Client: The target is a PadR family transcriptional regulator from an unclassified Phenylobacterium, possibly just one domain: MPEAIEIQLKKGALELCVLALLSHQDSYAYEIASRLADAIGMGEGTIYPLMRRLQGDGLVETYLVESPSGPPRKYYRLSESGRKTFEGQKDAWTSFSGAVDQIVFGGAE

My starting antibody Fv is: VH: EVQLVESGGGLIQPGGSLRLSCVVSGFTISSYSVSWIRQAPGKGLEWVSVILDILGTFYADSVKGRFTISRDSSQNTLYLQMNSLRAEDTAVYYCARNNFGFDAWGQGTLVTVSS VL: DIQMTQSPSPLSASVGDRVTITCQASQDIDSVLNWYQQKPGKAPKLLIHDFDRLEAGVPSRFSGSGSGTDFTFTISSLQPEDIATYYCQQSYEYPYTFGGGTKVEIK

In silico complex, binder last:
């Protein structure tokens, strides 16, 4: 079960990162995937299915933005439940990562 | 320089098995998803399979249950185990790196399934 | 699975013509669509990703447009070196799927 635990931990961090980006600014799919590829090396092959899952879980919503010279673009935003989920995940991550850092770095404060 | 090199193709009878290899260089196989994509002679492109760290494996319906994708990160190599081969599996098999589209391809390896 | 329907196939045009290829997805793919060029005996080459973003080194006569389910690939002035088969491909959900291809020929 070590692989399943690693996958579960990685999934939690990926979701938090997507929700965090959207907590700062509404965005479109390519921008989210591009920023996460640059920041944490996660490819679009993982991010796009995750965005589908988040939308299916009701944590993100979509809307169309008109373009002056082209077709409208689909934007993502946090739903009300998505914002609540983000805040809970952010708090849980902060507590867990802080505890882990204290163990790993031997109380370097 | 990014390179992908496929090998392991050949002539096989229906019902047989083959294992394809894709050795990559210029990037680490775990840093990008790499797919198998095939093209039957004179036909279009068909995506076959990918293996991902977090989401696991995905297959085209046409090969599901018969093909198994795997990788060896220490050797920077992707594999495709092809079992219960059929005539319609005859194709050139490419491996291709996905980086907002398949931006790097191997030259392909030919698999011919014929009596 | 998402079906990608590409037209026309084949296509004949003269040097200098504006060439337009369409690709229709069976469902909304959030503009996660790529275009490839394939010359005989070669692996495909990515020209455009995310429906309208040109790859580095791709001539500006190539462009993409569209949204949702309907996408268009355009060569503004066909050159002899553009003789190839062109494919659209969606990366919205697995399994990824390609269009049937459009062979562009000089008449």

How does it sit?

Consultant: The structures and outcomes here all come from computation, with no measured affinities behind them. Numbering runs sequentially along each chain, and residues without a VH or VL label are the target's.

VH F100, in CDR-H3, lies against helical residues Y30, A33, S34, A37 and E44, while CDR-H2 reaches K10, K11, T46 and P49. The light chain meets Y30, Y48 and R52, along with strand residues R73, K74 and Y76.

Client: What does VH N98S + VL Y94Q do? VH N98 hydrogen-bonds to E44. VL Y94, in CDR-L3, rests on G45 and P49 and bonds to the G45 backbone.

Consultant: The modelled interface improves, making this the parent sequence. VH S98 keeps the E44 bond, while VL Q94 only grazes G45, P49 and R52. VH I54 gains contact with T46, and VL E93 with R52. Smaller side chains may let neighbours settle closer, but neither mutation can be credited alone.

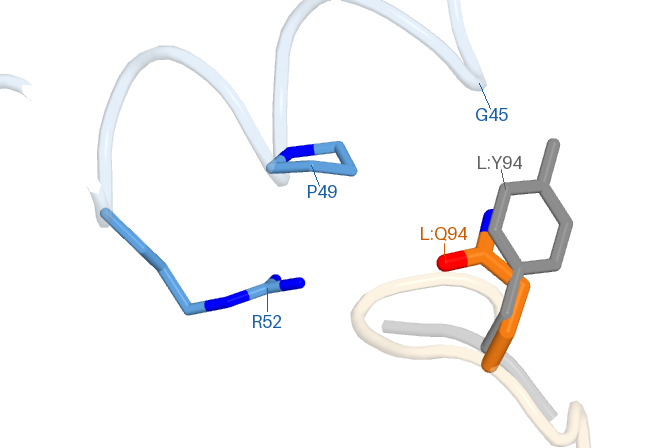
VL Y94Q beside G45, P49 and R52, with the old side chain gray, the new one orange and target residues blue. Here and below, any dashes link polar atoms that lie close in one sampled model; a bond that most other predictions lack is treated as absent in the text.

Client: And VH L52G + VH S98A? VH L52, in CDR-H2, just brushes G45, and VH S98 bonds to E44.

Consultant: The modelled interface deteriorates sharply. Alanine has no hydroxyl to offer E44, VH G52 scarcely reaches I7, and VL D50 loses a salt bridge with R73. New hydrogen bonds elsewhere do not compensate. Glycine may also loosen the loop.

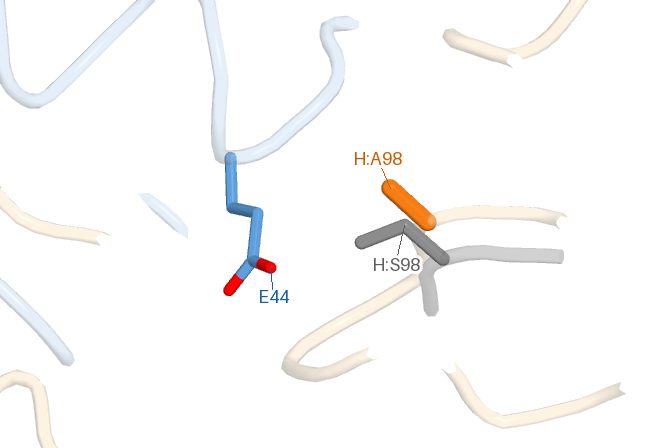
VH S98A next to E44.

Client: What about VL D30P + VL R53K? VL D30, in CDR-L1, touches K74 and hydrogen-bonds to Y76, while VL R53, in CDR-L2, leans on Y30.

Consultant: This brings a large deterioration. VL P30 still touches K74 but cannot bond to Y76. VL K53 stays on Y30, its positive charge close to R73. The lost bond, proline's constrained backbone or charge repulsion could each contribute.

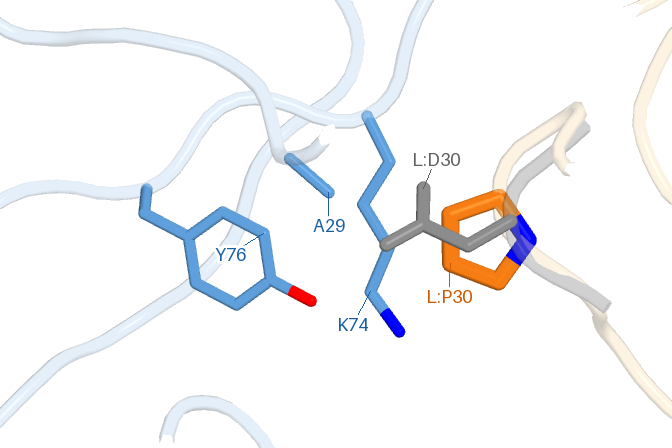
VL D30P with A29, K74 and Y76.

Client: Take VH S98H + VL D50M. The serine bonds to E44, and the CDR-L2 aspartate lies against Y30 and pairs with R73.

Consultant: The modelled interface deteriorates. VH H98 still bonds to E44, and VL M50 still meets Y30, but the salt bridge is gone. The antibody shifts, taking VH I54 and VH L55 off T46. Added bulk or the missing charge may be responsible.

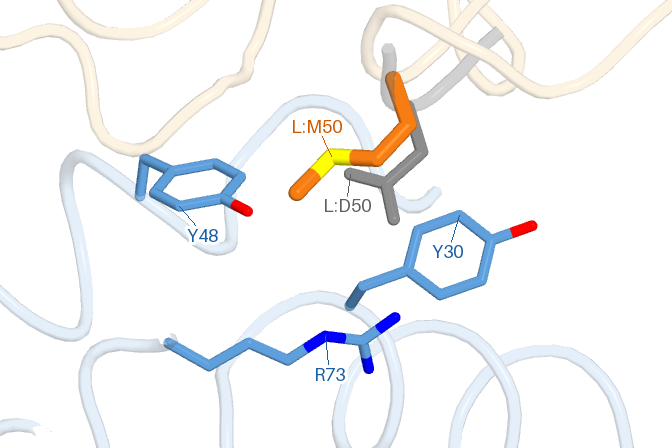
VL D50M among Y30, Y48 and R73.

Client: How does VL D30N + VL F51W fare? VL D30 contacts K74 and Y76, and VL F51 is only just in reach of R73.

Consultant: It falls below the parent sequence. VL N30 keeps the Y76 bond but leaves K74, VL W51 settles against P71, and VH F100 loses A37. Keeping that hydrogen bond is evidently not enough, and the larger ring may disturb the fit.

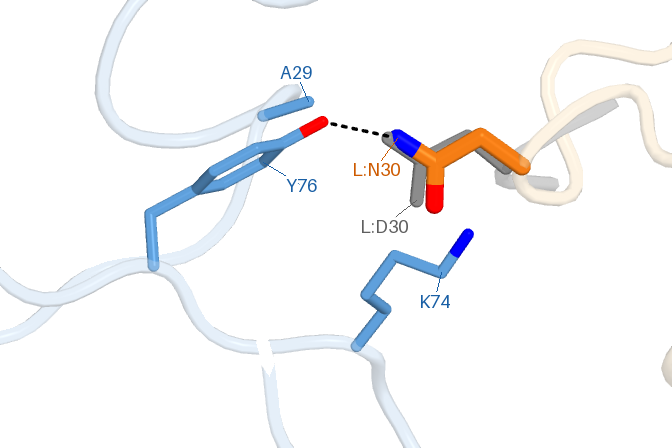
VL D30N near A29, K74 and Y76.

Client: Consider VH F100I + VL R53Y. Both old residues touch Y30. VH F100 also covers A33, S34, A37 and E44, and its backbone bonds to E44.

Consultant: The deterioration is severe. The prediction finds no reliable placement for the antibody, so there are no new contacts to read. A branched isoleucine plausibly cannot replace the broad, flat ring, though the tyrosine may share responsibility.

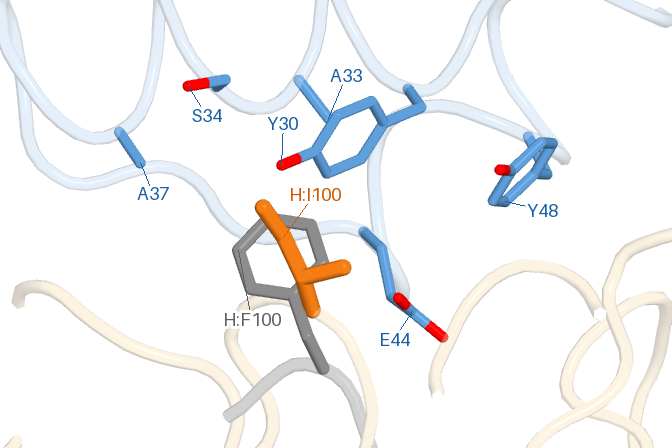
VH F100I with Y30, A33, S34, A37, E44 and Y48.

Client: What happens with VL Y92W? This CDR-L3 tyrosine sits against Y48 and R52, with a backbone hydrogen bond to R52.

Consultant: The modelled interface improves, and this becomes the parent sequence. Tryptophan preserves those contacts and extends to A29, although VL D30 slips off K74 and VL S67 off P71. This mutation stands alone, so it earns the credit, probably because its larger ring covers more of the helical surface.

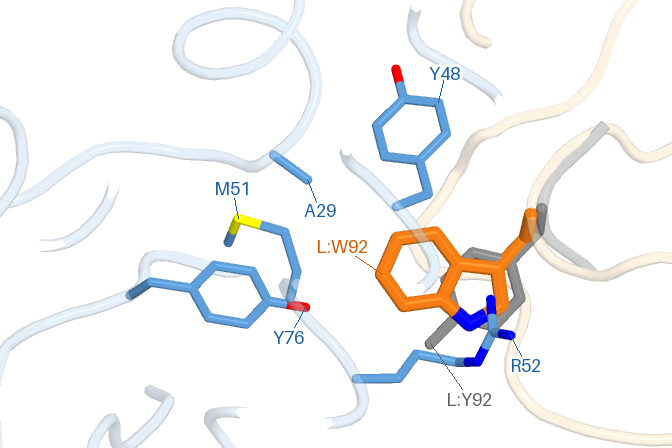
VL Y92W amid A29, Y48, M51, R52 and Y76.

Client: And VL D28I + VL D50P? These aspartates form salt bridges with K74 and R73 respectively, and VL D50 also touches Y30.

Consultant: Here the modelled interface deteriorates. VL I28 finds no lasting contact. VL P50 remains on Y30, but framework residue VL H49 loses its hydrogen bond there. Removing acids that face a basic strand is a likely cost, and proline may also reshape CDR-L2.

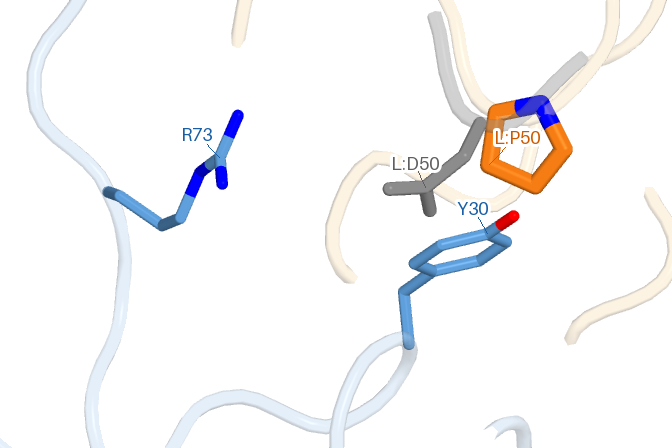
VL D50P beside Y30 and R73.

Client: What of VH S33D + VH G56D, in CDR-H1 and CDR-H2? Neither old residue has a consistent target contact.

Consultant: The result is an improvement, carried forward as the parent sequence. VH D33 bonds to the G45 backbone, while VH D56 only skims K11. VH D53 gains a bond to the G43 backbone, and VH I54 and VH L55 meet I7, though a few contacts with that helix go. Better anchoring around these glycines may explain the gain, but the mutations' shares are unresolved.

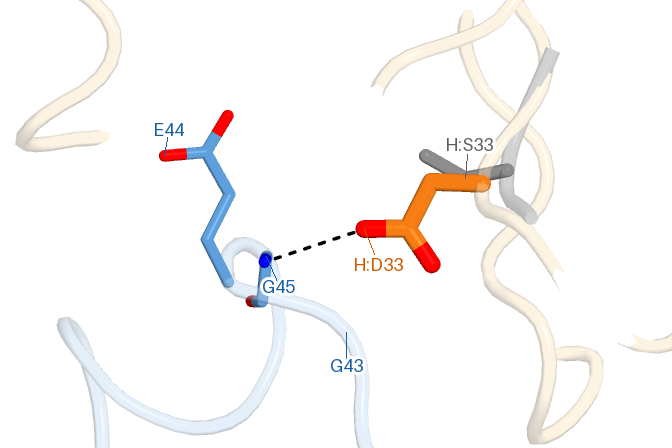
VH S33D alongside G43, E44 and G45.

Client: Suppose we make VH D33N + VL V32F. The aspartate holds the G45 backbone, and the CDR-L1 valine nestles against Y48.

Consultant: The modelled interface deteriorates greatly. VH N33 loses that bond, and VL F32 contacts A29 and Y30 instead of Y48. The VH G101 backbone bond to E44 and the VL R53 bond to Y28 also disappear. Asparagine may be a weaker partner for the backbone, or the ring may crowd a site suited to valine.

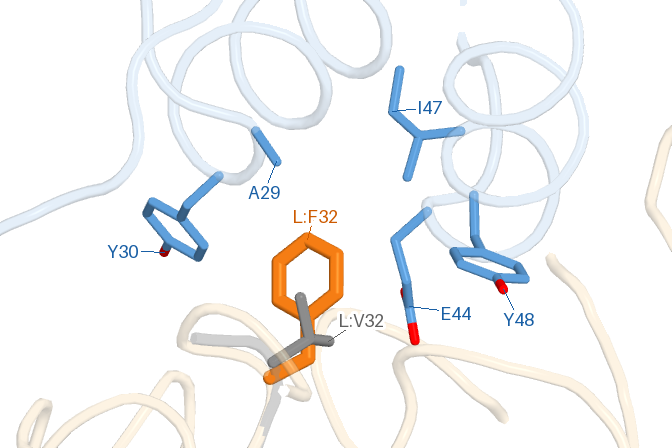
VL V32F with A29, Y30, E44, I47 and Y48.

Client: What about VL S31N + VL R53K? VL S31, in CDR-L1, grazes R73. VL R53 bonds to Y28, rests on Y30 and sits near the similarly charged R73.

Consultant: The modelled interface is essentially unchanged, and the parent sequence stays. VL N31 only brushes P72 and R73. VL K53 keeps Y30 and the nearby like charge but drops the Y28 bond. Lysine's tolerance here suggests that proline was the main problem in VL D30P + VL R53K, although the backgrounds differ.

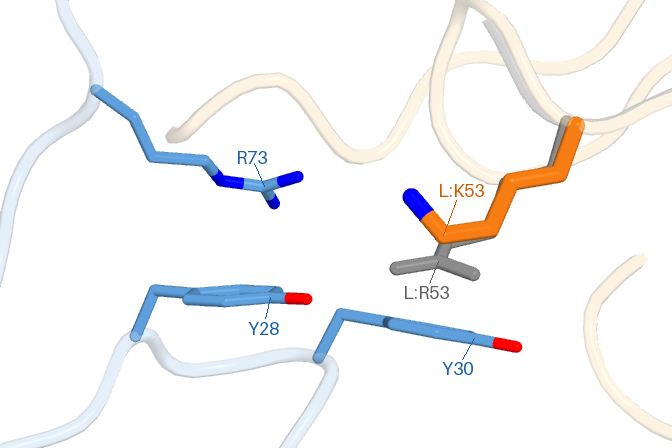
VL R53K near Y28, Y30 and R73.

Client: And VL S31Q alone, replacing that serine at the fringe of R73?

Consultant: It comes out about level. Glutamine bonds to the P72 backbone and lies along R73, and VL D30 gains a salt bridge with K74. The added contacts do not explain the flat result, though exposed polar groups may merely trade water for protein.

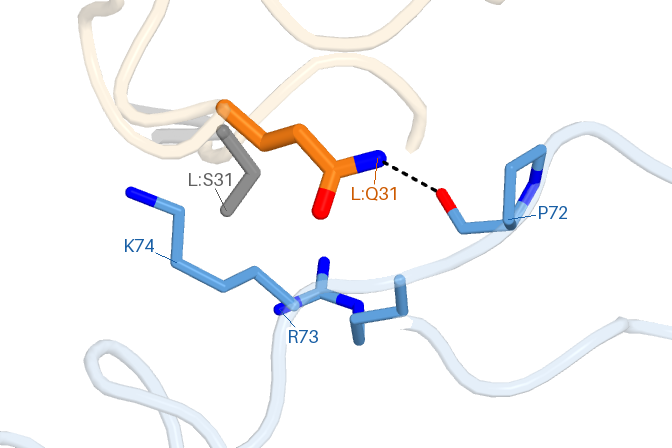
VL S31Q with P72, R73 and K74.

Client: How about VH S30Q + VL E93S? The CDR-H1 serine hardly reaches E3, while the CDR-L3 glutamate lies against R52 in a salt bridge.

Consultant: There is no appreciable change. VH Q30 makes fuller contact with E3, while VL S93 gives up the bridge. Either the effects cancel or neither contact matters much.

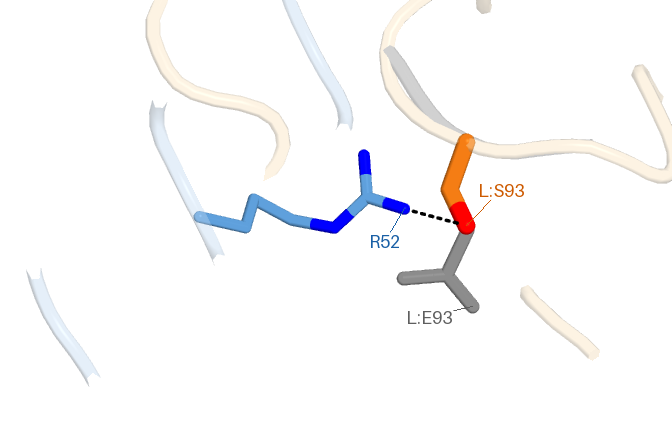
VL E93S next to R52.

Client: Take VH S31A + VL S31D. These serines lightly touch G41 and R73 respectively.

Consultant: The modelled interface holds steady. VH A31 remains marginal, and VL D31 only skirts P72, R73 and K74, while VL D30 pairs with K74. Simply putting another acid near the basic strand does not seem to help.

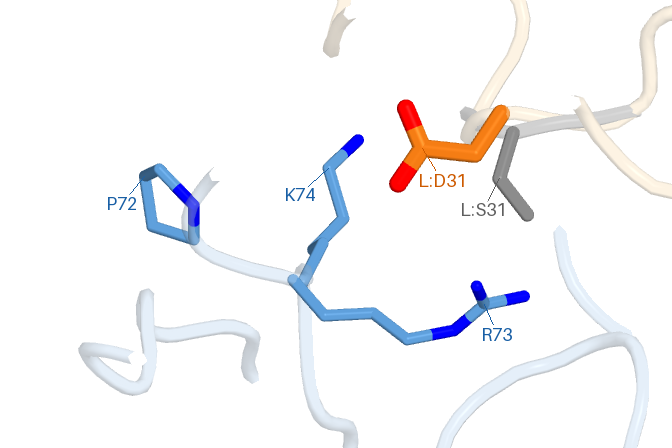
VL S31D beside P72, R73 and K74.

Client: And VH I54L + VL D30Y? The isoleucine contacts I7, K11, M42 and T46, and the aspartate bonds to Y76.

Consultant: This design roughly matches the parent sequence. VH L54 trades M42 for K10 and adds a backbone bond to K11. VL Y30 lies against K74 and Y76 and bonds to Q55. Leucine preserves the hydrophobic character, and tyrosine's new contacts may offset the lost Y76 bond.

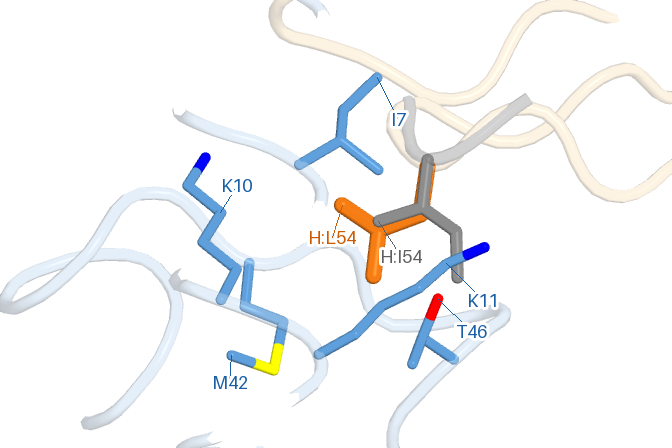
VH I54L among I7, K10, K11, M42 and T46.

Client: Which design is best overall?

Consultant: The one carrying VH S33D + VH G56D + VH N98S + VL Y92W + VL Y94Q. Its modelled interface is confidently predicted and greatly improved over the start, and VL Q94 now bonds to the G45 backbone.

Its sequence is: VH: EVQLVESGGGLIQPGGSLRLSCVVSGFTISSYDVSWIRQAPGKGLEWVSVILDILDTFYADSVKGRFTISRDSSQNTLYLQMNSLRAEDTAVYYCARSNFGFDAWGQGTLVTVSS VL: DIQMTQSPSPLSASVGDRVTITCQASQDIDSVLNWYQQKPGKAPKLLIHDFDRLEAGVPSRFSGSGSGTDFTFTISSLQPEDIATYYCQQSWEQPYTFGGGTKVEIK

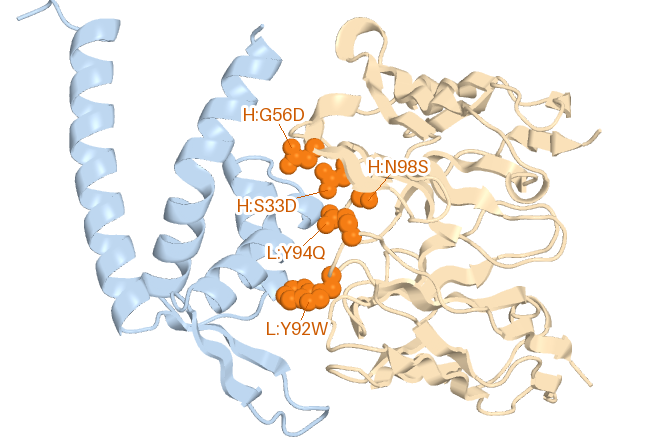
The whole final complex, with the target pale blue, the binder pale orange and side chains that differ from the start as orange spheres.

Client: So what does this target want from a binder?

Consultant: The predictions favor aromatic rings on its helices: VH F100 across Y30 through E44, and VL W92 against Y48 and R52. They favor a compact VL V32 at Y48 and an aliphatic residue at VH 54 near I7 and T46. The G43 to G45 stretch suits hydrogen-bonding partners, notably VH D33 and VH D53, with a small polar residue at VH 98. The basic strand suits acids at VL 28 and VL 50, facing K74 and R73.

VL 31 tolerates several polar residues, and VL 30 appears to accept tyrosine as well as aspartate. The predictions argue against proline at VL 30 or VL 50, glycine at VH 52, bulk at VL 32, and giving up the VH 100 ring or those acids. These cautions come from paired mutations, so each remains an inference.